Side-chain chemistry of a minibinder against GreA

This site on the transcription elongation factor GreA from Bacillota posed a mixed chemical problem. Acidic side chains, which are costly to remove from water, lay beside hydrophobic residues and a loop of proline and glycines, and a binder had to accommodate them all.

The target sequence was: MEAKEILVTEAGYKELVDELEYRKTKLRKEISERIKGALQEGDLSENAEYHESKEEQNKNESRIIVLEHTLKYTKIVKHNEKKKDTVQIGSRVKIEDLEFDEILELSIVGATEADPVTGKISNVSPLGSALLGKKKGVTVSVDSPGGVVKYEILEVN

The starting minibinder, of 83 residues, was: MSEKERMYAEFKAYAEAFYALVRKARALADDPELAEIIEGFKPIFNIFNFIADPPEEEVREALKTLKELYARLQALYERLKAQ

This is the structural model for those sequences.
């Protein structure tokens, strides 16, 4: 099995580290205290708080394992100020969707940071990869499961 | 062929039909329901354009919603043609 590098911005890396720290310390402790409290209430087979807290514990421990793995293979990519007019990880881009005549403002981020609701797109997504390395004024064709759609790059910041 | 791959192929076929029908409907009228249908499509399309490997459940939900939007669009198009 091949280990993949997981590219992130500095902010994305910090978020992963902060979540891991919270889950390994504060959250783990809070769940443990809830389990301890539930154990003092009698028969465990009838104790909903115990069962809920154990389920929460399992979810937290599973997430910790995933976060530790992710961070092990994470590589921080910094915005290159010498190429700020070229789309790169960390760039903010304004594009026009030529099918629907709509202007979109997007940020190019690592795969773990992608959030369509906030306009953060993955550098390895169909749109993100098509935009990488391009400059203002270029029209890109994106071939995705949704079909081929053309975008014009209006601004790169 | 995996279930996810089958859903991708089906999604692509529906999306291509959706785009073609949007163009036909747009040529007939500037109808507010057409705008609503397009706005409903954008989040679904964004799943595939913004995320490299979306979770299977998100792909399944996107496909279901696209089929519903396509049915609405077909009904709208027939109504506009009849005007």
């Amino acid at each position: 099995m091949e280990a993949k590098e997981i590219l992130v911005t500095e902010a994305g890396y910090k978020e992963l580290v902060d979540e891991l720290e919270y889950r390994k310390t504060k959250l783990r402790k809070e769940i443990s205290e809830r389990i301890k409290g539930a154990l003092q209430e009698g028969d465990l087979s009838e104790n909903a708080e115990y069962h809920e807290s154990k389920e929460e514990q399992n979810k937290n421990e599973s997430r910790i394992i995933v976060l530790e793995h992710t961070l092990k293979y994470t590589k921080i990519v910094k915005h290159n100020e010498k190429k700020k007019d070229t789309v790169q990880i960390g760039s903010r881009v304004k594009i026009e969707d030529l099918e629907f005549d709509e202007i979109l403002e997007l940020s190019i981020v690592g795969a773990t940071e992608a959030d369509p609701v906030t306009g953060k797109i993955s550098n390895v997504s169909p749109l993100g990869s098509a935009l990488l390395g391009k400059k203002k004024g270029v029209t890109v064709s994106v071939d995705s499961p949704g079909g081929v759609v053309k975008y014009e790059i209006l601004e790169v910041n | 062929m995996s279930e996810k791959e089958r859903m991708y192929a089906e999604f692509k076929a529906y999306a291509e039909a959706f785009y073609a029908l949007v163009r036909k409907a747009r040529a007939l009228a500037d109808d507010p329901e057409l705008a609503e249908i397009i706005e409903g499509f954008k989040p679904i399309f964004n799943i595939f354009n913004f995320i490299a490997d979306p979770p299977e459940e998100e792909v399944r939900e996107a496909l279901k919603t696209l089929k519903e939007l396509y049915a609405r669009l077909q009904a709208l198009y027939e109504r506009l043609k009849a005007q």

Both the structures and the effect of each swap were inferred by computation rather than measured. Each trial made one swap in the template, the best design up to that point, and only improvements were carried forward.

Assessment of F48V suggested essentially unchanged predicted binding. In the binder's second helix, F48 rested against target P145, and valine kept that contact. A smaller hydrophobic side chain apparently sufficed, but the template retained F48.

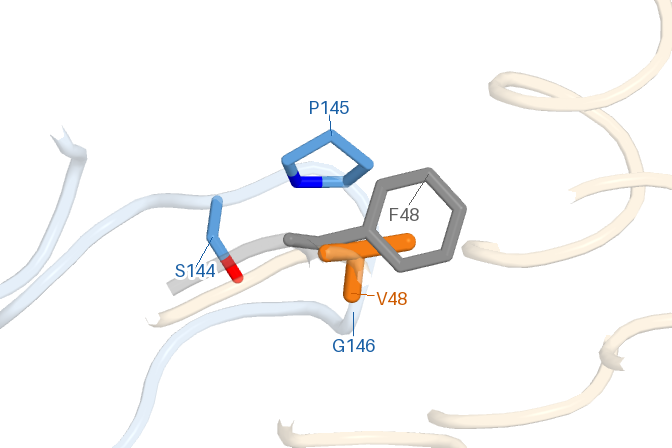
The F48V swap beside target S144, P145 and G146, with the old side chain gray, the new one orange and target residues blue. Dashes in these pictures mark polar contacts in a single prediction; the text goes by what most predictions agree on, which may be fewer bonds.

With K12F applied, predicted binding was greatly reduced. K12, in the binder's first helix, had formed a salt bridge with target D143, which an uncharged ring cannot do. The variant could not be placed reliably on the target, so its contacts were unknown.

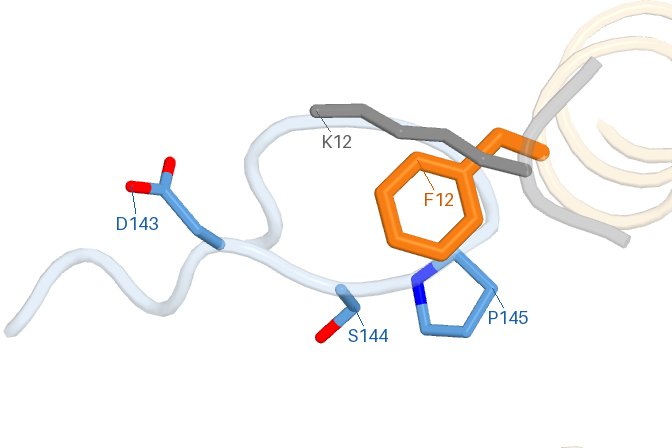
The K12F swap beside target D143, S144 and P145.

Modelled affinity following R26I decreased relative to the template. R26, also in the first helix, had donated a hydrogen bond to the backbone of target E99. Isoleucine has no side-chain donor, a plausible cause, although no dependable complex emerged to check this.

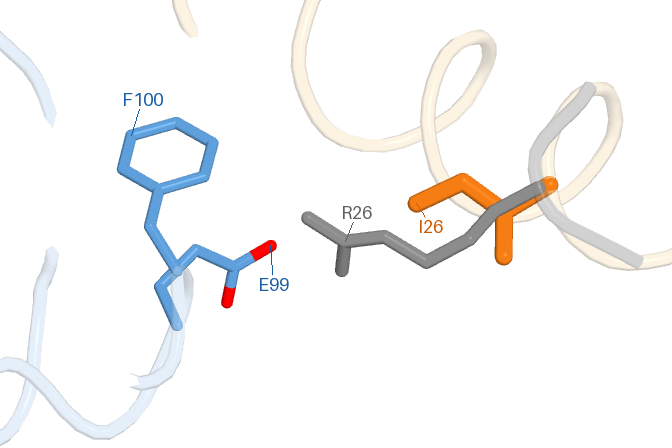
The R26I swap beside target E99 and F100.

In terms of predicted binding, K12I was a step backward, and the binder's placement was again uncertain. The loss was smaller than with phenylalanine, but both hydrophobic replacements removed the charge that paired with target D143, suggesting that this salt bridge mattered.

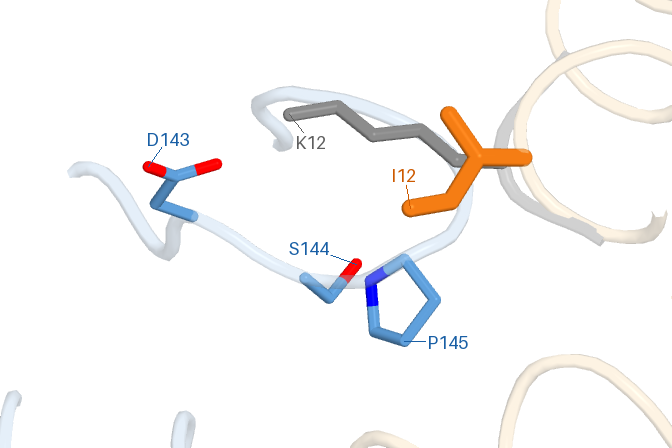
The K12I swap beside target D143, S144 and P145.

With F45K, computed affinity rose, and the variant became the template. F45, in the second helix, had lain against target G146 and V149. Lysine instead formed salt bridges with target D97 and E102 while touching F100. Binder K42 gave up its own bridge to E102, and binder R26 gained one to target E99. A positive charge on a flexible hydrocarbon stem probably suited this mixture of acidic and aromatic neighbours.

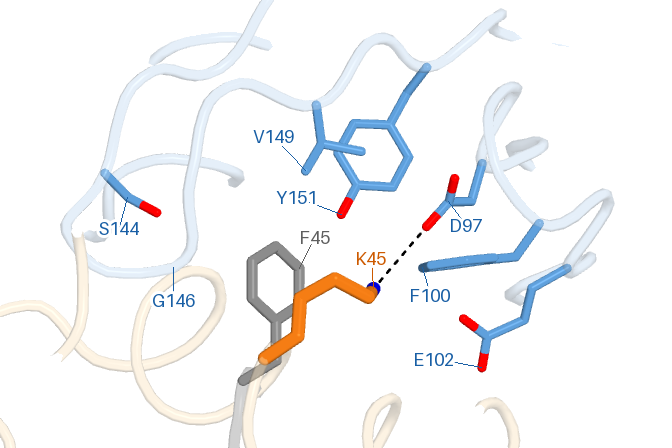
The F45K swap among target D97, F100, E102, S144, G146, V149 and Y151.

The F50H variant was predicted to bind about as well as the template. F50, at the end of the second helix, contacted target L104, L106, P116, I121 and L127, whereas histidine kept only I121. The contacts did not explain why this cost so little, and F50 stayed.

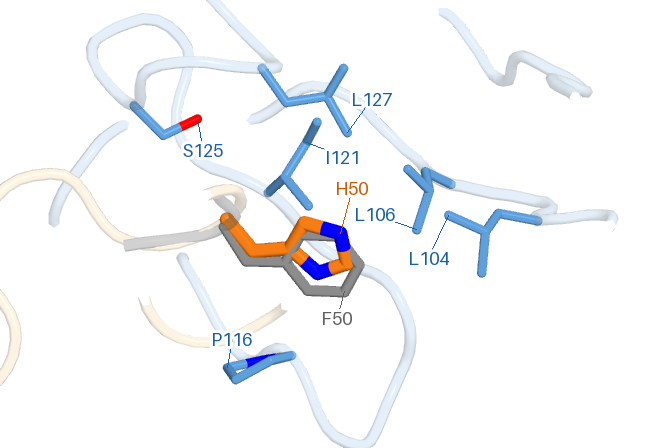
The F50H swap among target L104, L106, P116, I121, S125 and L127.

Assessment of N49F suggested better predicted binding, and the swap was kept. In the second helix, N49 had made hydrogen bonds with target S125, S144 and Y151. Phenylalanine lost these, preserved the backbone bond to target L127, and settled against V142, S144, G146, V149 and Y151. Binder Y19 also gained a hydrogen bond to the backbone of target G146. Filling this largely nonpolar patch appeared to outweigh the polar losses, which included the bridges from binder R26 and K45 to target E99 and E102, respectively.

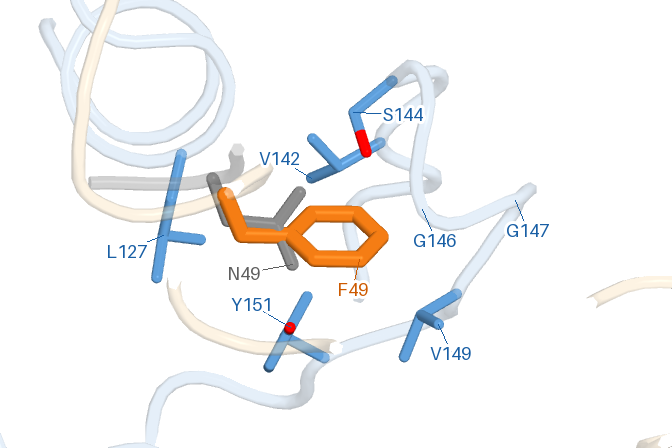
The N49F swap among target L127, V142, S144, G146, G147, V149 and Y151.

With F49M applied, expected binding was reduced. Methionine retained the bond to target L127 and contact with V142, S144 and V149, but no longer reached G146 or Y151. The salt bridges lost with N49F returned without compensating, suggesting that a broad aromatic ring fitted better than a flexible chain.

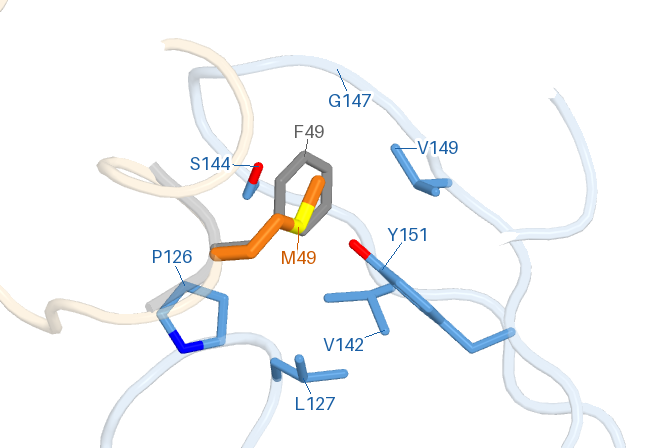
The F49M swap among target P126, L127, V142, S144, G147, V149 and Y151.

Modelled affinity following D30E was about the same as the template's. Neither acid made a lasting target contact from this binder loop, so lengthening the side chain presumably had little to act on. D30 remained.

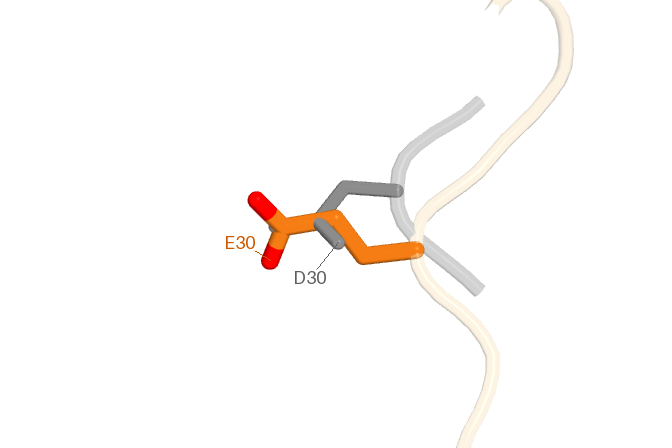
The D30E swap, with no target residue near enough to be drawn.

In terms of predicted binding, N46D was neither a clear gain nor a clear loss. N46, in the second helix, only grazed target E102 and Y151. Aspartate put a negative charge near E102, but any repulsion was apparently small or offset, perhaps by a new backbone hydrogen bond between binder F49 and target S125.

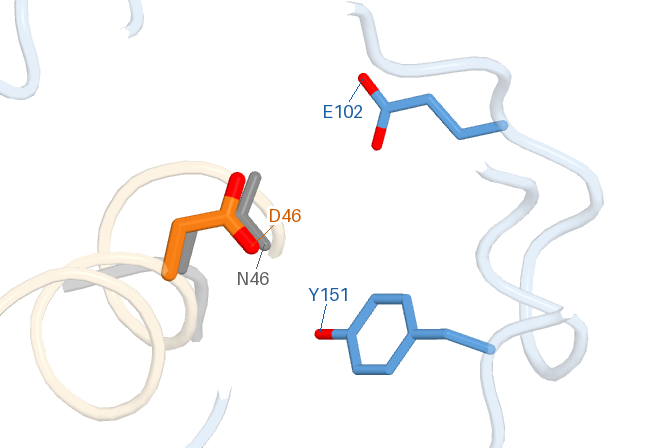
The N46D swap beside target E102 and Y151.

With F50N, computed affinity fell. Asparagine touched only I121 in the target's hydrophobic patch. Histidine had done the same without a clear penalty, so these contacts could not explain the difference. Its larger, aromatic side chain may have been a closer substitute for phenylalanine.

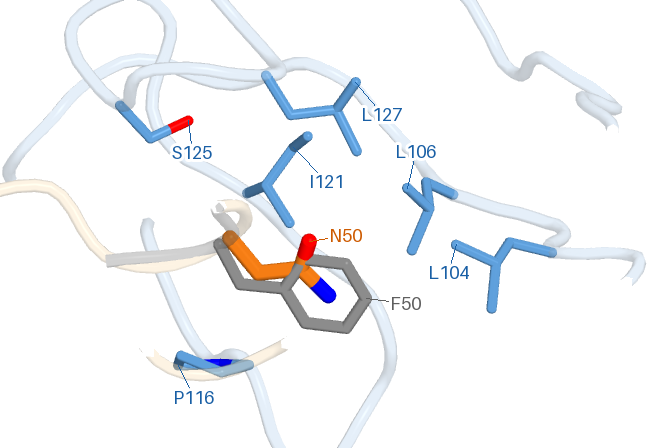
The F50N swap among target L104, L106, P116, I121, S125 and L127.

The V22S variant was predicted to be a stronger binder and became the template. In the first helix, valine had only brushed target F100, and serine made similarly faint contact with E99 and F100. Elsewhere, binder E16 gained a hydrogen bond to the backbone of target V148, while binder R26 recovered its bridge to E99 and leaned on F100. The smaller residue may have let the helix seat more favorably.

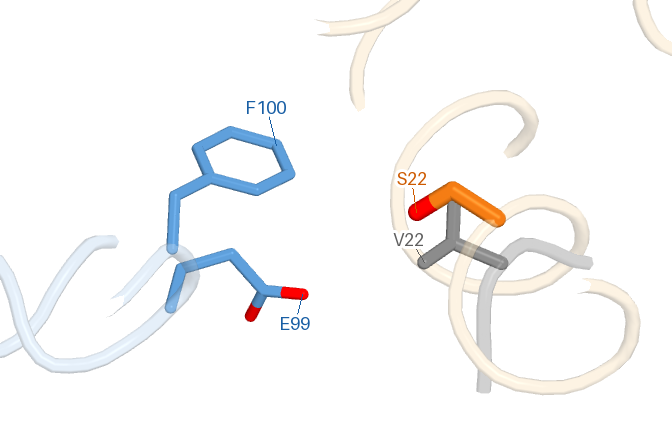
The V22S swap beside target E99 and F100.

Assessment of Y8M suggested little change in predicted binding. Tyrosine and methionine both met target P145 from the first helix, implying that nonpolar surface was enough here. The template kept Y8.

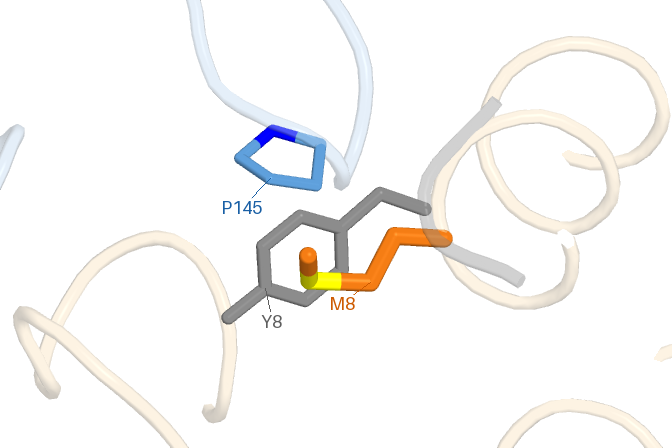
The Y8M swap beside target P145.

With F18N applied, expected binding was sharply reduced. F18 had scarcely reached target F100, and asparagine made no lasting contact, so direct packing did not explain the loss. Binder K12 lost its hold on target D143 and P145, while binder K42 and K45 gained salt bridges. F18 may have supported the binder's own core, keeping the first helix in position.

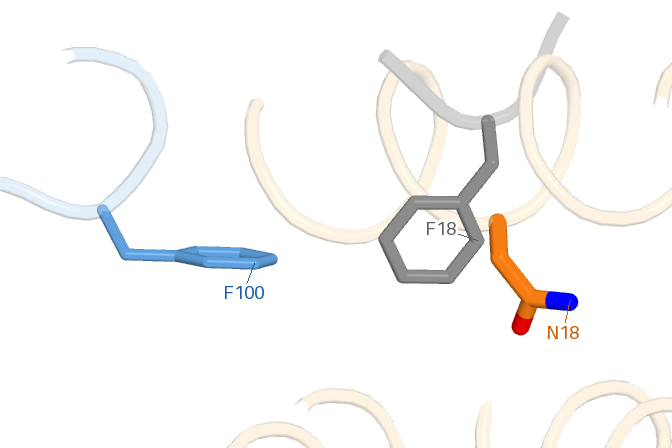
The F18N swap beside target F100.

Modelled affinity following K42I was roughly maintained. K42, in the second helix, lay against target F100 and E102 without a salt bridge, and isoleucine kept the F100 contact. The charge seemed dispensable in this template, which was left unchanged.

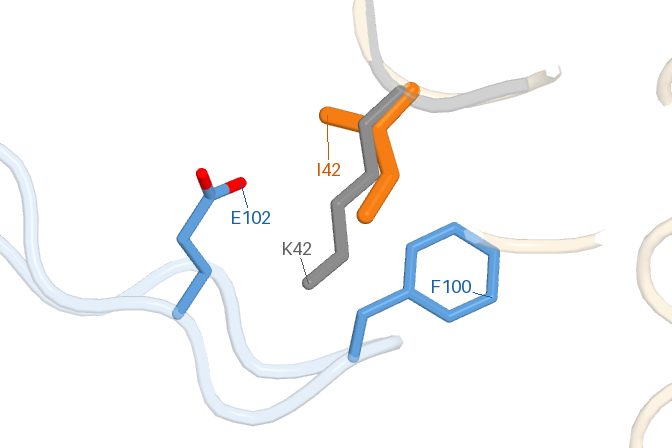
The K42I swap beside target F100 and E102.

In terms of predicted binding, K45R was about level with the template and was not adopted. Arginine preserved the bridge to target D97 and the contact with F100, and also reached G146. Either long, positive side chain appeared to serve.

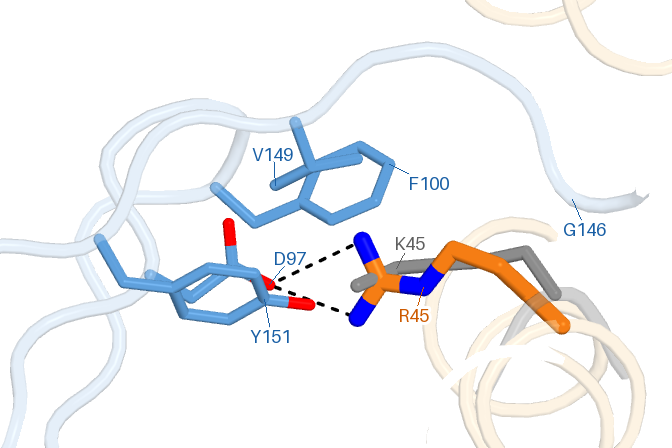
The K45R swap among target D97, F100, G146, V149 and Y151.

The best design overall combined F45K, N49F and V22S, and its predicted binding was far better than that of the start, with a confidently modelled interface.

Its sequence was: MSEKERMYAEFKAYAEAFYALSRKARALADDPELAEIIEGFKPIKNIFFFIADPPEEEVREALKTLKELYARLQALYERLKAQ

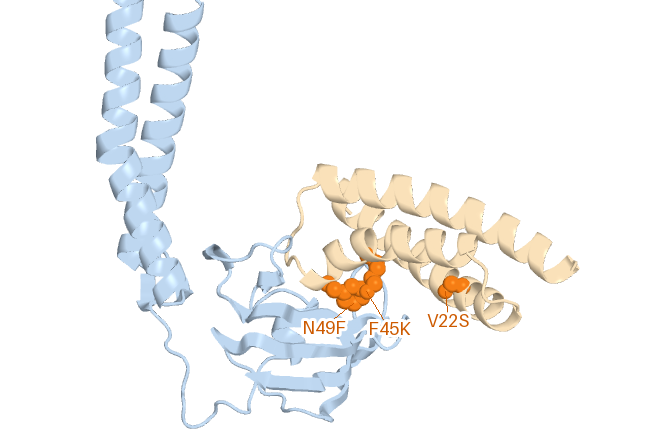
The whole final complex, with the target pale blue, the binder pale orange and the side chains that differ from the start as orange spheres.

The predictions favored a binder that met the target's acids with positive side chains: K12 for target D143, R26 for target E99, and lysine or arginine at position 45 for target D97. The nonpolar patches were best served by rings, with phenylalanine at binder position 49 against target V142, V149 and Y151, and phenylalanine or histidine at 50 near target I121. A small serine at binder position 22 and phenylalanine at 18 were also favored, probably for indirect reasons, while positions 8, 30, 42, 46 and 48 each tolerated the one alternative tried. The predictions argued against hydrophobic replacements at 12 or 26, methionine in place of the ring at 49, and asparagine at 18, 49 or 50.